Binder design against the toxin RelE

A phenylalanine in a loop of RelE, a bacterial addiction module toxin, marks one end of the site addressed by this 74-residue minibinder. All structures and binding effects described here come from computation, and none from the laboratory.

Target sequence: MREIDITEECLEFIDKQDDRVSLKFFQLIEVIGEIKIVNSNFLKKLQSTQFYELRIKAGNEYRIVIFAIDHLNFAECTKAVCLCGFQKKGTKDYKKVIKQAERILEDYQKEK

Starting binder: DEEEQEEELRRLGYGVSPPDQFKSQARVLQNPRYRVRAPTSFIIRTLRRLGSRFPDDPELVEIIDRVLAFLRSR

Backbone model:
Amino acid sequence: MREIDITEECLEFIDKQDDRVSLKFFQLIEVIGEIKIVNSNFLKKLQSTQFYELRIKAGNEYRIVIFAIDHLNFAECTKAVCLCGFQKKGTKDYKKVIKQAERILEDYQKEK
Amino acid sequence: DEEEQEEELRRLGYGVSPPDQFKSQARVLQNPRYRVRAPTSFIIRTLRRLGSRFPDDPELVEIIDRVLAFLRSR
Repeated sequence: MREIDITEECLEFIDKQDDRVSLKFFQLIEVIGEIKIVNSNFLKKLQSTQFYELRIKAGNEYRIVIFAIDHLNFAECTKAVCLCGFQKKGTKDYKKVIKQAERILEDYQKEK
Repeated sequence: DEEEQEEELRRLGYGVSPPDQFKSQARVLQNPRYRVRAPTSFIIRTLRRLGSRFPDDPELVEIIDRVLAFLRSR
């Protein structure tokens, strides 16, 4: 079981999407909170970064950037935070998204 | 793809219909293990919008009403 924190920035993104995306987002939060070993259909490590991406497939492709707070391996992680989201359109340069996620994580860690 | 993700959800025991997804949302919003950082008015607006998409499902109406009551009590 994991504690999942969801930032205002992440929720603002979700609120802008179709209701289908919002419904699936909350179901996938439950999945990553309850399932110890989350397969790559739902969650994948962003190589060369400190983040994971939650994968939301609801007509279009959406991604939520996640930081595993207490362990690098998500299977051993007990606390994670959803930082921000974006719609994946074709091949996307993740550099801007990772910079956004790093800024949000910094602010999140200052509040804790 | 989307169909693969839905098949995997079913294999894990999650329903993919709107009532099942609302039940997941209700559990997430009511369980303190999940910290949803939003004003209550934001969450209420979202639930009302989702409920208007499925007005003919009395089970969904009951679920939404229960979550709204929970949010008002905290």

That phenylalanine, target F42, lies against the binder's first helix. The second helix crosses target L23 to E30, a strand pairs with target I4 and I6, and the third helix faces target D15 and D19. Each candidate makes replacements in the running best, initially the starting binder.

1. What would you expect from E8→D, Q25→M and R33→K together? Expect stronger binding, probably. In the first helix, the shorter D8 keeps the hydrogen bond to target N39 and adds one to N41. M25, in the second helix, lies against target F26 as glutamine did, but is more hydrophobic. In the loop before the strand, K33 leaves target M1 and R2 and forms a salt bridge with E34. No single replacement can take the credit, and all three carry forward.

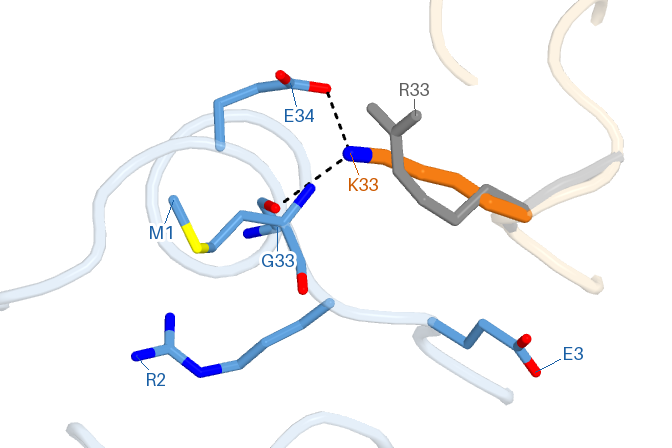
R33→K near target M1, R2, E3, G33 and E34, with the old side chain gray, the new one orange and target residues blue. The close-ups each come from a single predicted structure, whose polar contacts are dashed; the text goes by what most predictions agree on, which may be fewer bonds.

2. Is the candidate with Q21→A, K33→R and F70→H worth pursuing? No, it is predicted to bind worse. A21, in the second helix, still touches target L23 but loses the packing and hydrogen bond with Q27. R33 regains target M1 and R2, while position 70 has no lasting target contact either way. Losing Q27 is a plausible cause, though it is not isolated.

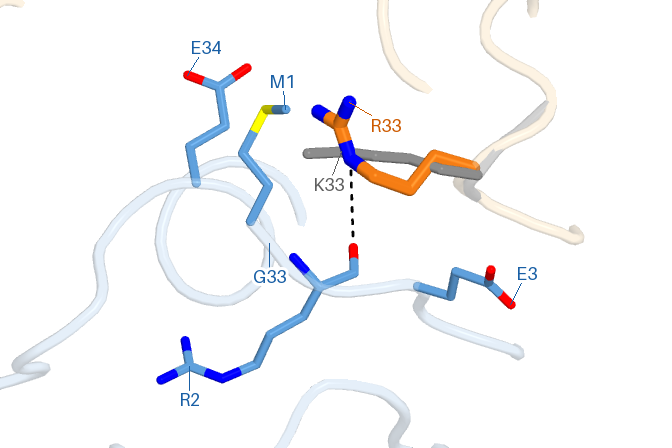
K33→R beside target M1, R2, E3 and E34.

3. Is the L9→D candidate a weaker or stronger partner for the target? Much weaker, the prediction says. Leucine in the first helix rests against target Q27 and F42. Aspartate trades these for a salt bridge with K24, and binder E2 loses its hold on target K57 to G59. An ion pair seems a poor substitute for nonpolar packing here.

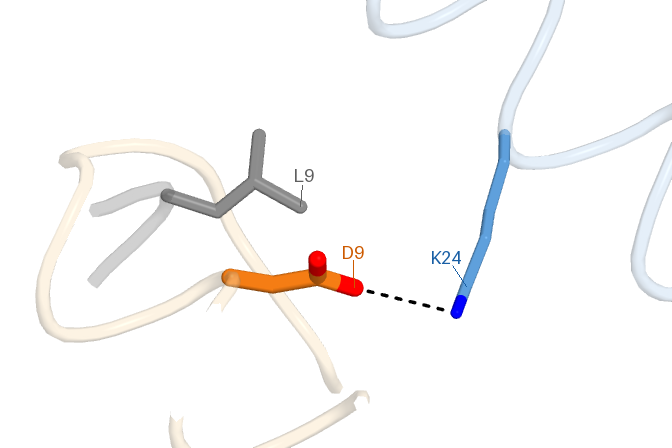
L9→D near target K24, with the old binder laid onto the new pose.

4. True or false: relative to the running best, Y14→M would favor binding. False; predicted binding is about the same. This loop position keeps target E30 and V31 but loses Q27, while binder L12 picks up V31. The aromatic ring appears dispensable, but the running best keeps Y14.

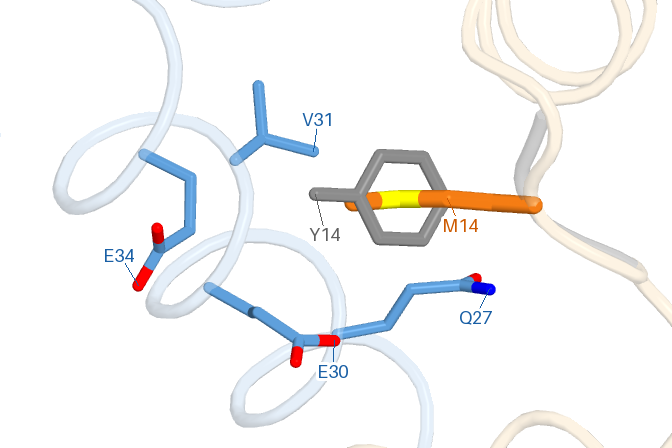
Y14→M beside target Q27, E30, V31 and E34.

5. Does D8→L increase binding, decrease it or leave it unchanged? It decreases predicted binding sharply. Aspartate hydrogen-bonds to target N39 and N41 and touches F42. Leucine's side chain cannot form such bonds and ends up against V31, suggesting that the first helix shifts without its polar anchor.

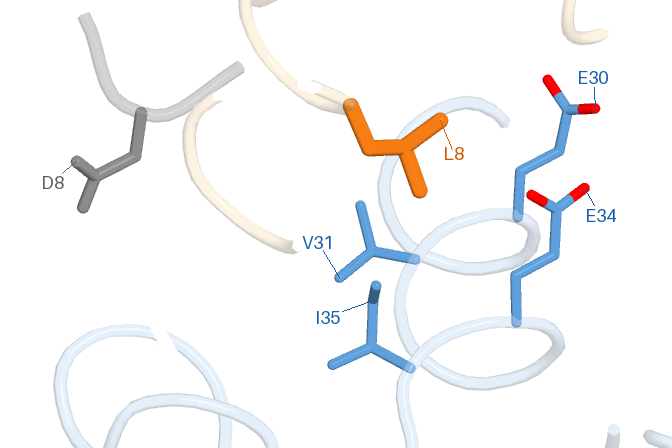
D8→L near target E30, V31, E34 and I35, with the old binder laid onto the new pose.

6. True or false: the candidate with D20→Q, K33→L and P39→G binds less tightly than the running best. True, as modelled. L33 keeps its backbone bond to target I4 but loses the salt bridge with E34 and the hydrogen bond to G33. Positions 20 and 39 lose only glancing contacts with target Q27 and E8. Glycine may also loosen the loop at 39, but the effects cannot be separated.

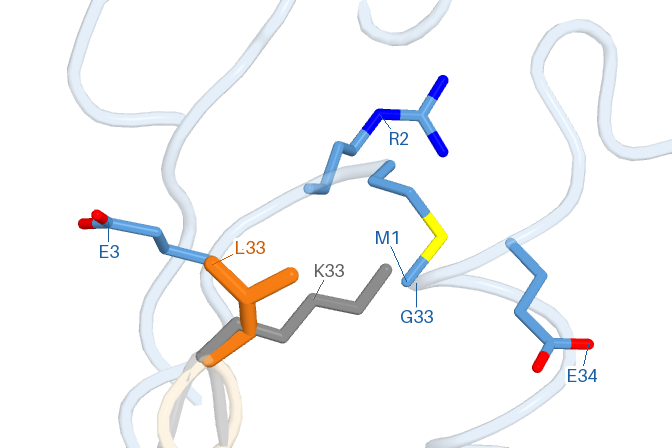
K33→L beside target M1, E3, G33 and E34.

7. What would you expect from F22→Y? Expect weaker binding, likely. Both rings reach from the second helix to target L23, so the contacts leave the drop unexplained. The added hydroxyl may be unwelcome in a nonpolar setting.

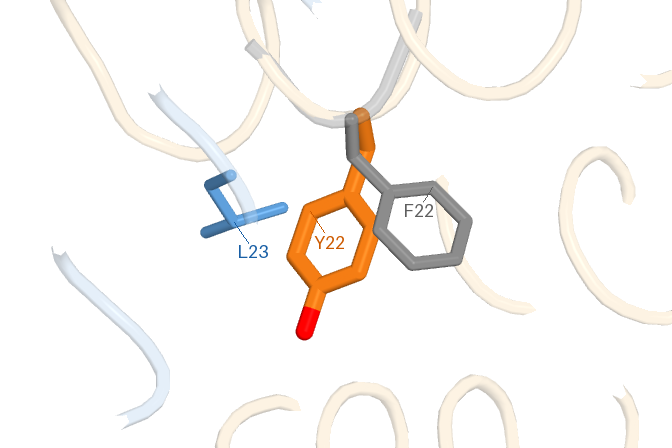
F22→Y beside target L23.

8. Is the combination of D8→E, Q21→K and L50→K worth pursuing? No, its computed binding is worse. The longer E8 loses the hydrogen bonds to target N39 and N41. K21 still hydrogen-bonds to target Q27 but no longer packs against it. K50, in the third helix, gains a salt bridge with target D19 and a hydrogen bond to S22, yet these do not rescue the set.

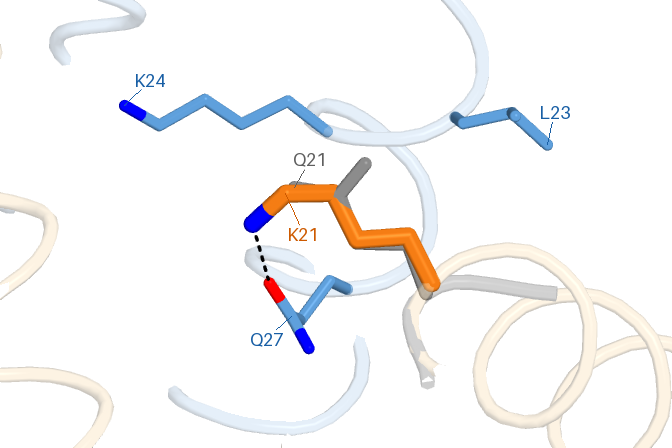
Q21→K beside target L23, K24 and Q27.

9. Does Y34→F make a weaker or stronger partner? Stronger, by prediction. The ring on the binder's strand stays against target I4, I29, E30 and G33, giving up only its hydrogen bond to E34. Nearby, binder R37 gains a backbone bond to target E8. This largely nonpolar patch may suit a plain ring, with no hydroxyl to strip of water. F34 joins the running best.

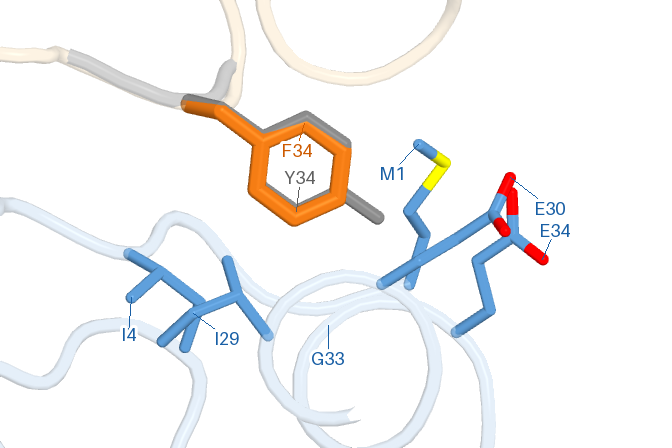
Y34→F among target I4, I29, E30, G33 and E34.

10. True or false: R49→N would favor binding. False; it is predicted to disfavor binding strongly. Arginine in the third helix forms salt bridges with target D15 and D19, whereas the short, neutral asparagine merely grazes D19. This acidic patch appears to need reach and positive charge.

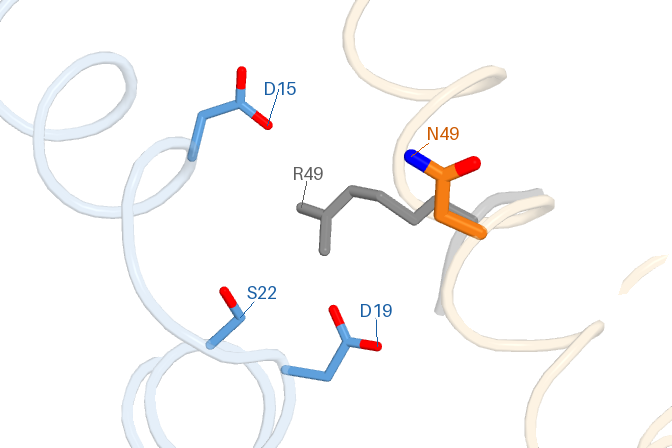
R49→N near target D15, D19 and S22.

11. How would you classify binding after S24→N: increased, decreased or unchanged? Greatly decreased, in the prediction. Like serine, asparagine at this second-helix position touches target Q27 and hydrogen-bonds to E30, and it even adds a bond to Q27. Farther off, binder E2 and Q5 lose target R20 and L28, respectively. The local contacts do not account for so large a drop; perhaps the bulkier side chain disturbs how the binder sits.

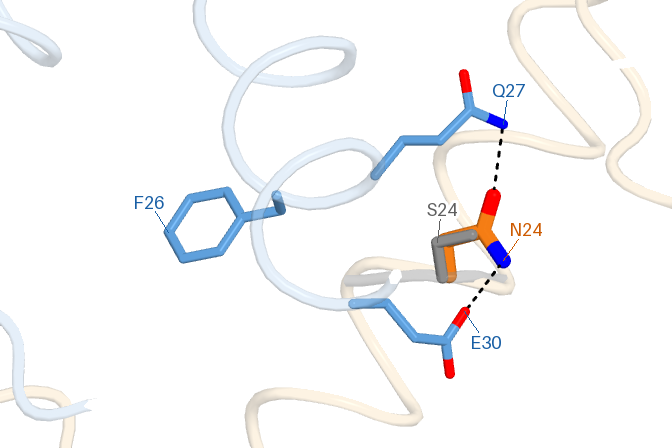
S24→N beside target F26, Q27 and E30.

12. True or false: with Q5→Y, L12→Q and Q21→Y, the binder holds the target less tightly. True, and by a wide predicted margin. Q5, in the first helix, hydrogen-bonds to target K24 and the backbone of N41, R55 and K57; tyrosine keeps only the R55 bond. Q12 hardly reaches target I35 and F42, where leucine packed, and Y21 loses the hydrogen bond to Q27. Any of these losses could contribute.

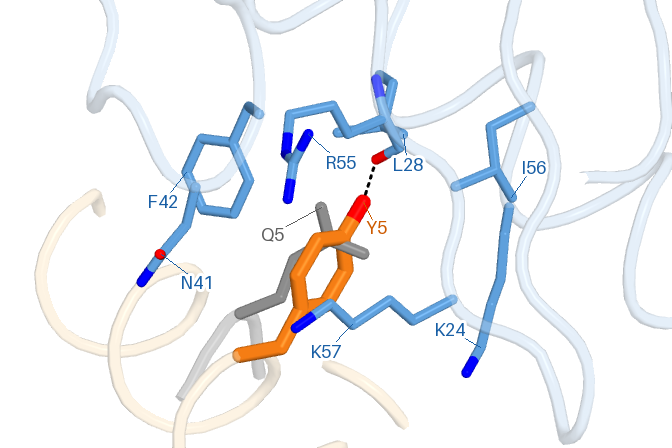
Q5→Y among target K24, N41, F42, R55 and K57.

13. What would you expect from R49→M? Expect far weaker binding, likely. Methionine is long but uncharged, and it loses the salt bridges to target D15 and D19 without settling on anything else. Taken with the asparagine result, this suggests that length cannot stand in for charge.

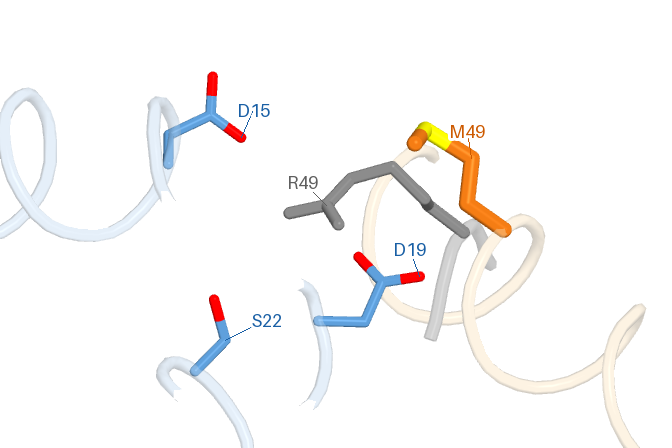
R49→M near target D15, D19 and S22.

14. Is the candidate with L12→R, K33→G and R53→N worth pursuing? Not for binding, which is computed to be about unchanged. R12 keeps target I35 but leaves F42. G33 loses target M1 and E3 while retaining the backbone bond to I4. N53 exchanges a salt bridge with target D19 for a hydrogen bond. These side chains seem negotiable, although opposing effects could cancel. The running best stays as it is.

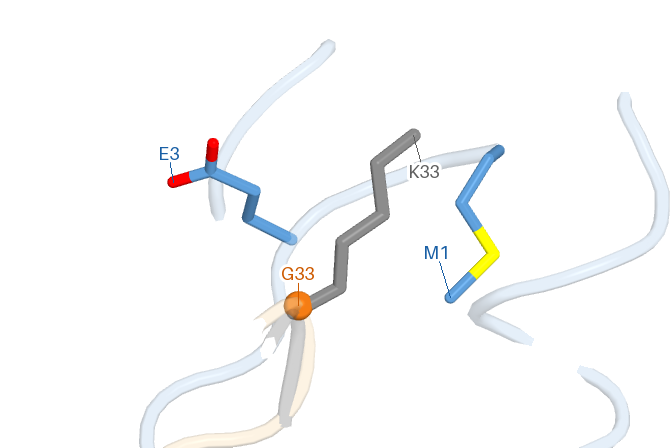
K33→G near target M1 and E3.

15. Do E4→Y, F22→I and R49→N together make a weaker or stronger partner? Weaker, the prediction indicates. Position 4 only brushes target N41 before and after, and I22 still touches L23. N49 again gives up the salt bridges to target D15 and D19, making it the likeliest cause. The drop is milder than with R49→N alone, for no evident reason in the contacts.

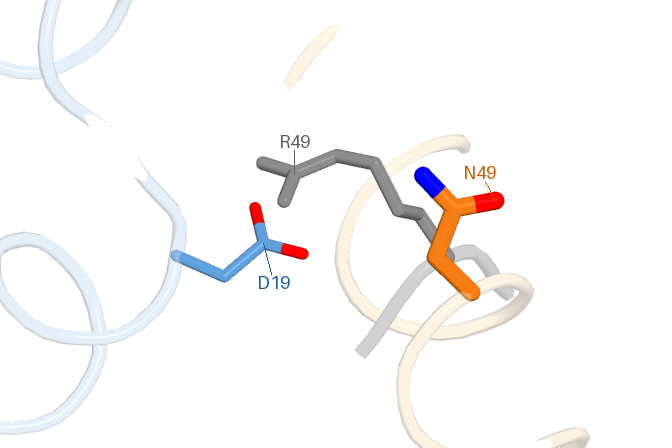
R49→N near target D19, with the old binder laid onto the new pose.

16. True or false: A38→S would favor binding. False; it is expected to weaken binding. Either side chain, in the loop after the strand, only skims target L11. Binder E2 and R53 lose salt bridges with target R20 and D19, respectively, but the local contacts do not reveal why.

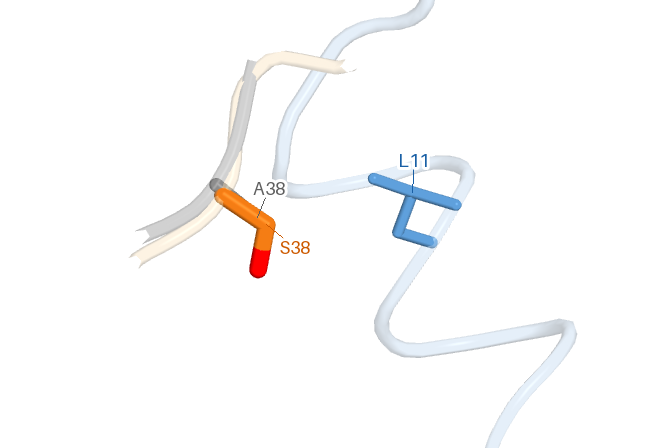
A38→S near target L11.

17. Is binding increased, decreased or unchanged by F22→M, R35→L and R49→L? Heavily decreased, as computed. M22 keeps target L23, but L49 cannot form the salt bridges to D15 and D19. L35 escapes a nearby like charge, target K79, yet loses its contact with D5 and its backbone pairing with I4 and I6. Binder K33 and F34 also let go of I4. The strand seems to peel away, though the lost charge at 49 could suffice to explain the drop.

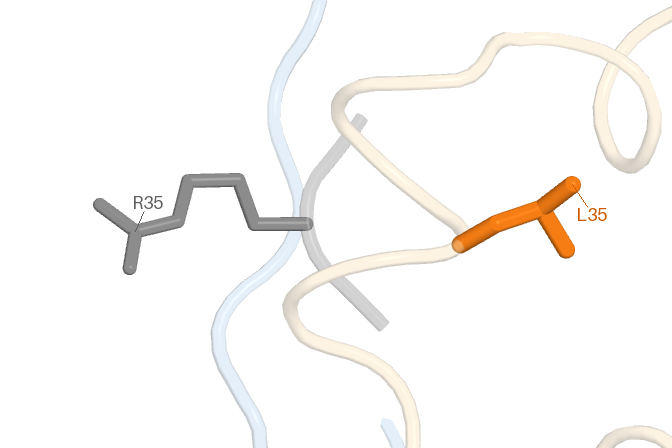
R35→L, with the old binder laid onto the new pose and no target residue close enough to draw.

The best design overall is candidate 9, carrying E8→D, Q25→M, R33→K and Y34→F. It is predicted to bind far better than the starting binder, with a confidently modelled interface.

Final binder: DEEEQEEDLRRLGYGVSPPDQFKSMARVLQNPKFRVRAPTSFIIRTLRRLGSRFPDDPELVEIIDRVLAFLRSR

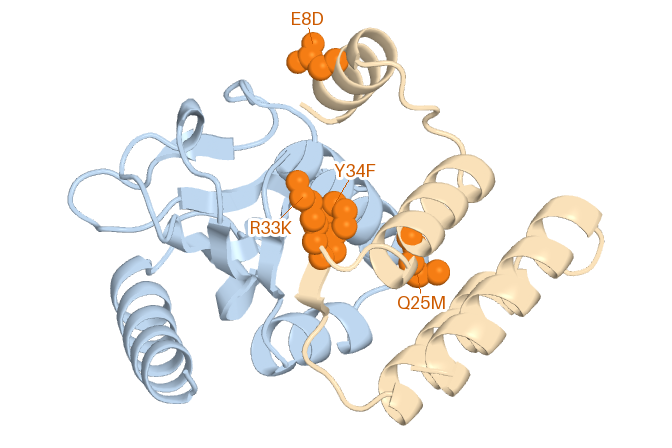
The whole final complex, with the target pale blue, the binder pale orange and side chains that differ from the start as orange spheres.

What, then, does this target want from a binder? Around target F42, the predictions favor leucine at binder position 9 and a short hydrogen-bonding aspartate at 8, facing target N39 and N41. Glutamines at 5 and 21 also look worth keeping for their hydrogen bonds, though they were replaced only in combinations. Along the target's central helix, the predictions favor a small serine at binder 24 and phenylalanine over tyrosine at 22 and 34, with the neighboring strand paired to target I4 and I6. Opposite target D15 and D19, they consistently favor arginine at binder 49. Binder position 14 appears more forgiving, as may 12, 33 and 53.

The predictions argue against putting an acid at binder 9, a hydrophobic residue at 8, extra bulk at 24, a hydroxyl at 22, 34 or 38, or a neutral side chain at 49. They also caution against judging by hydrogen bonds alone: N24 adds one and fares far worse, while F34 gives one up and fares better.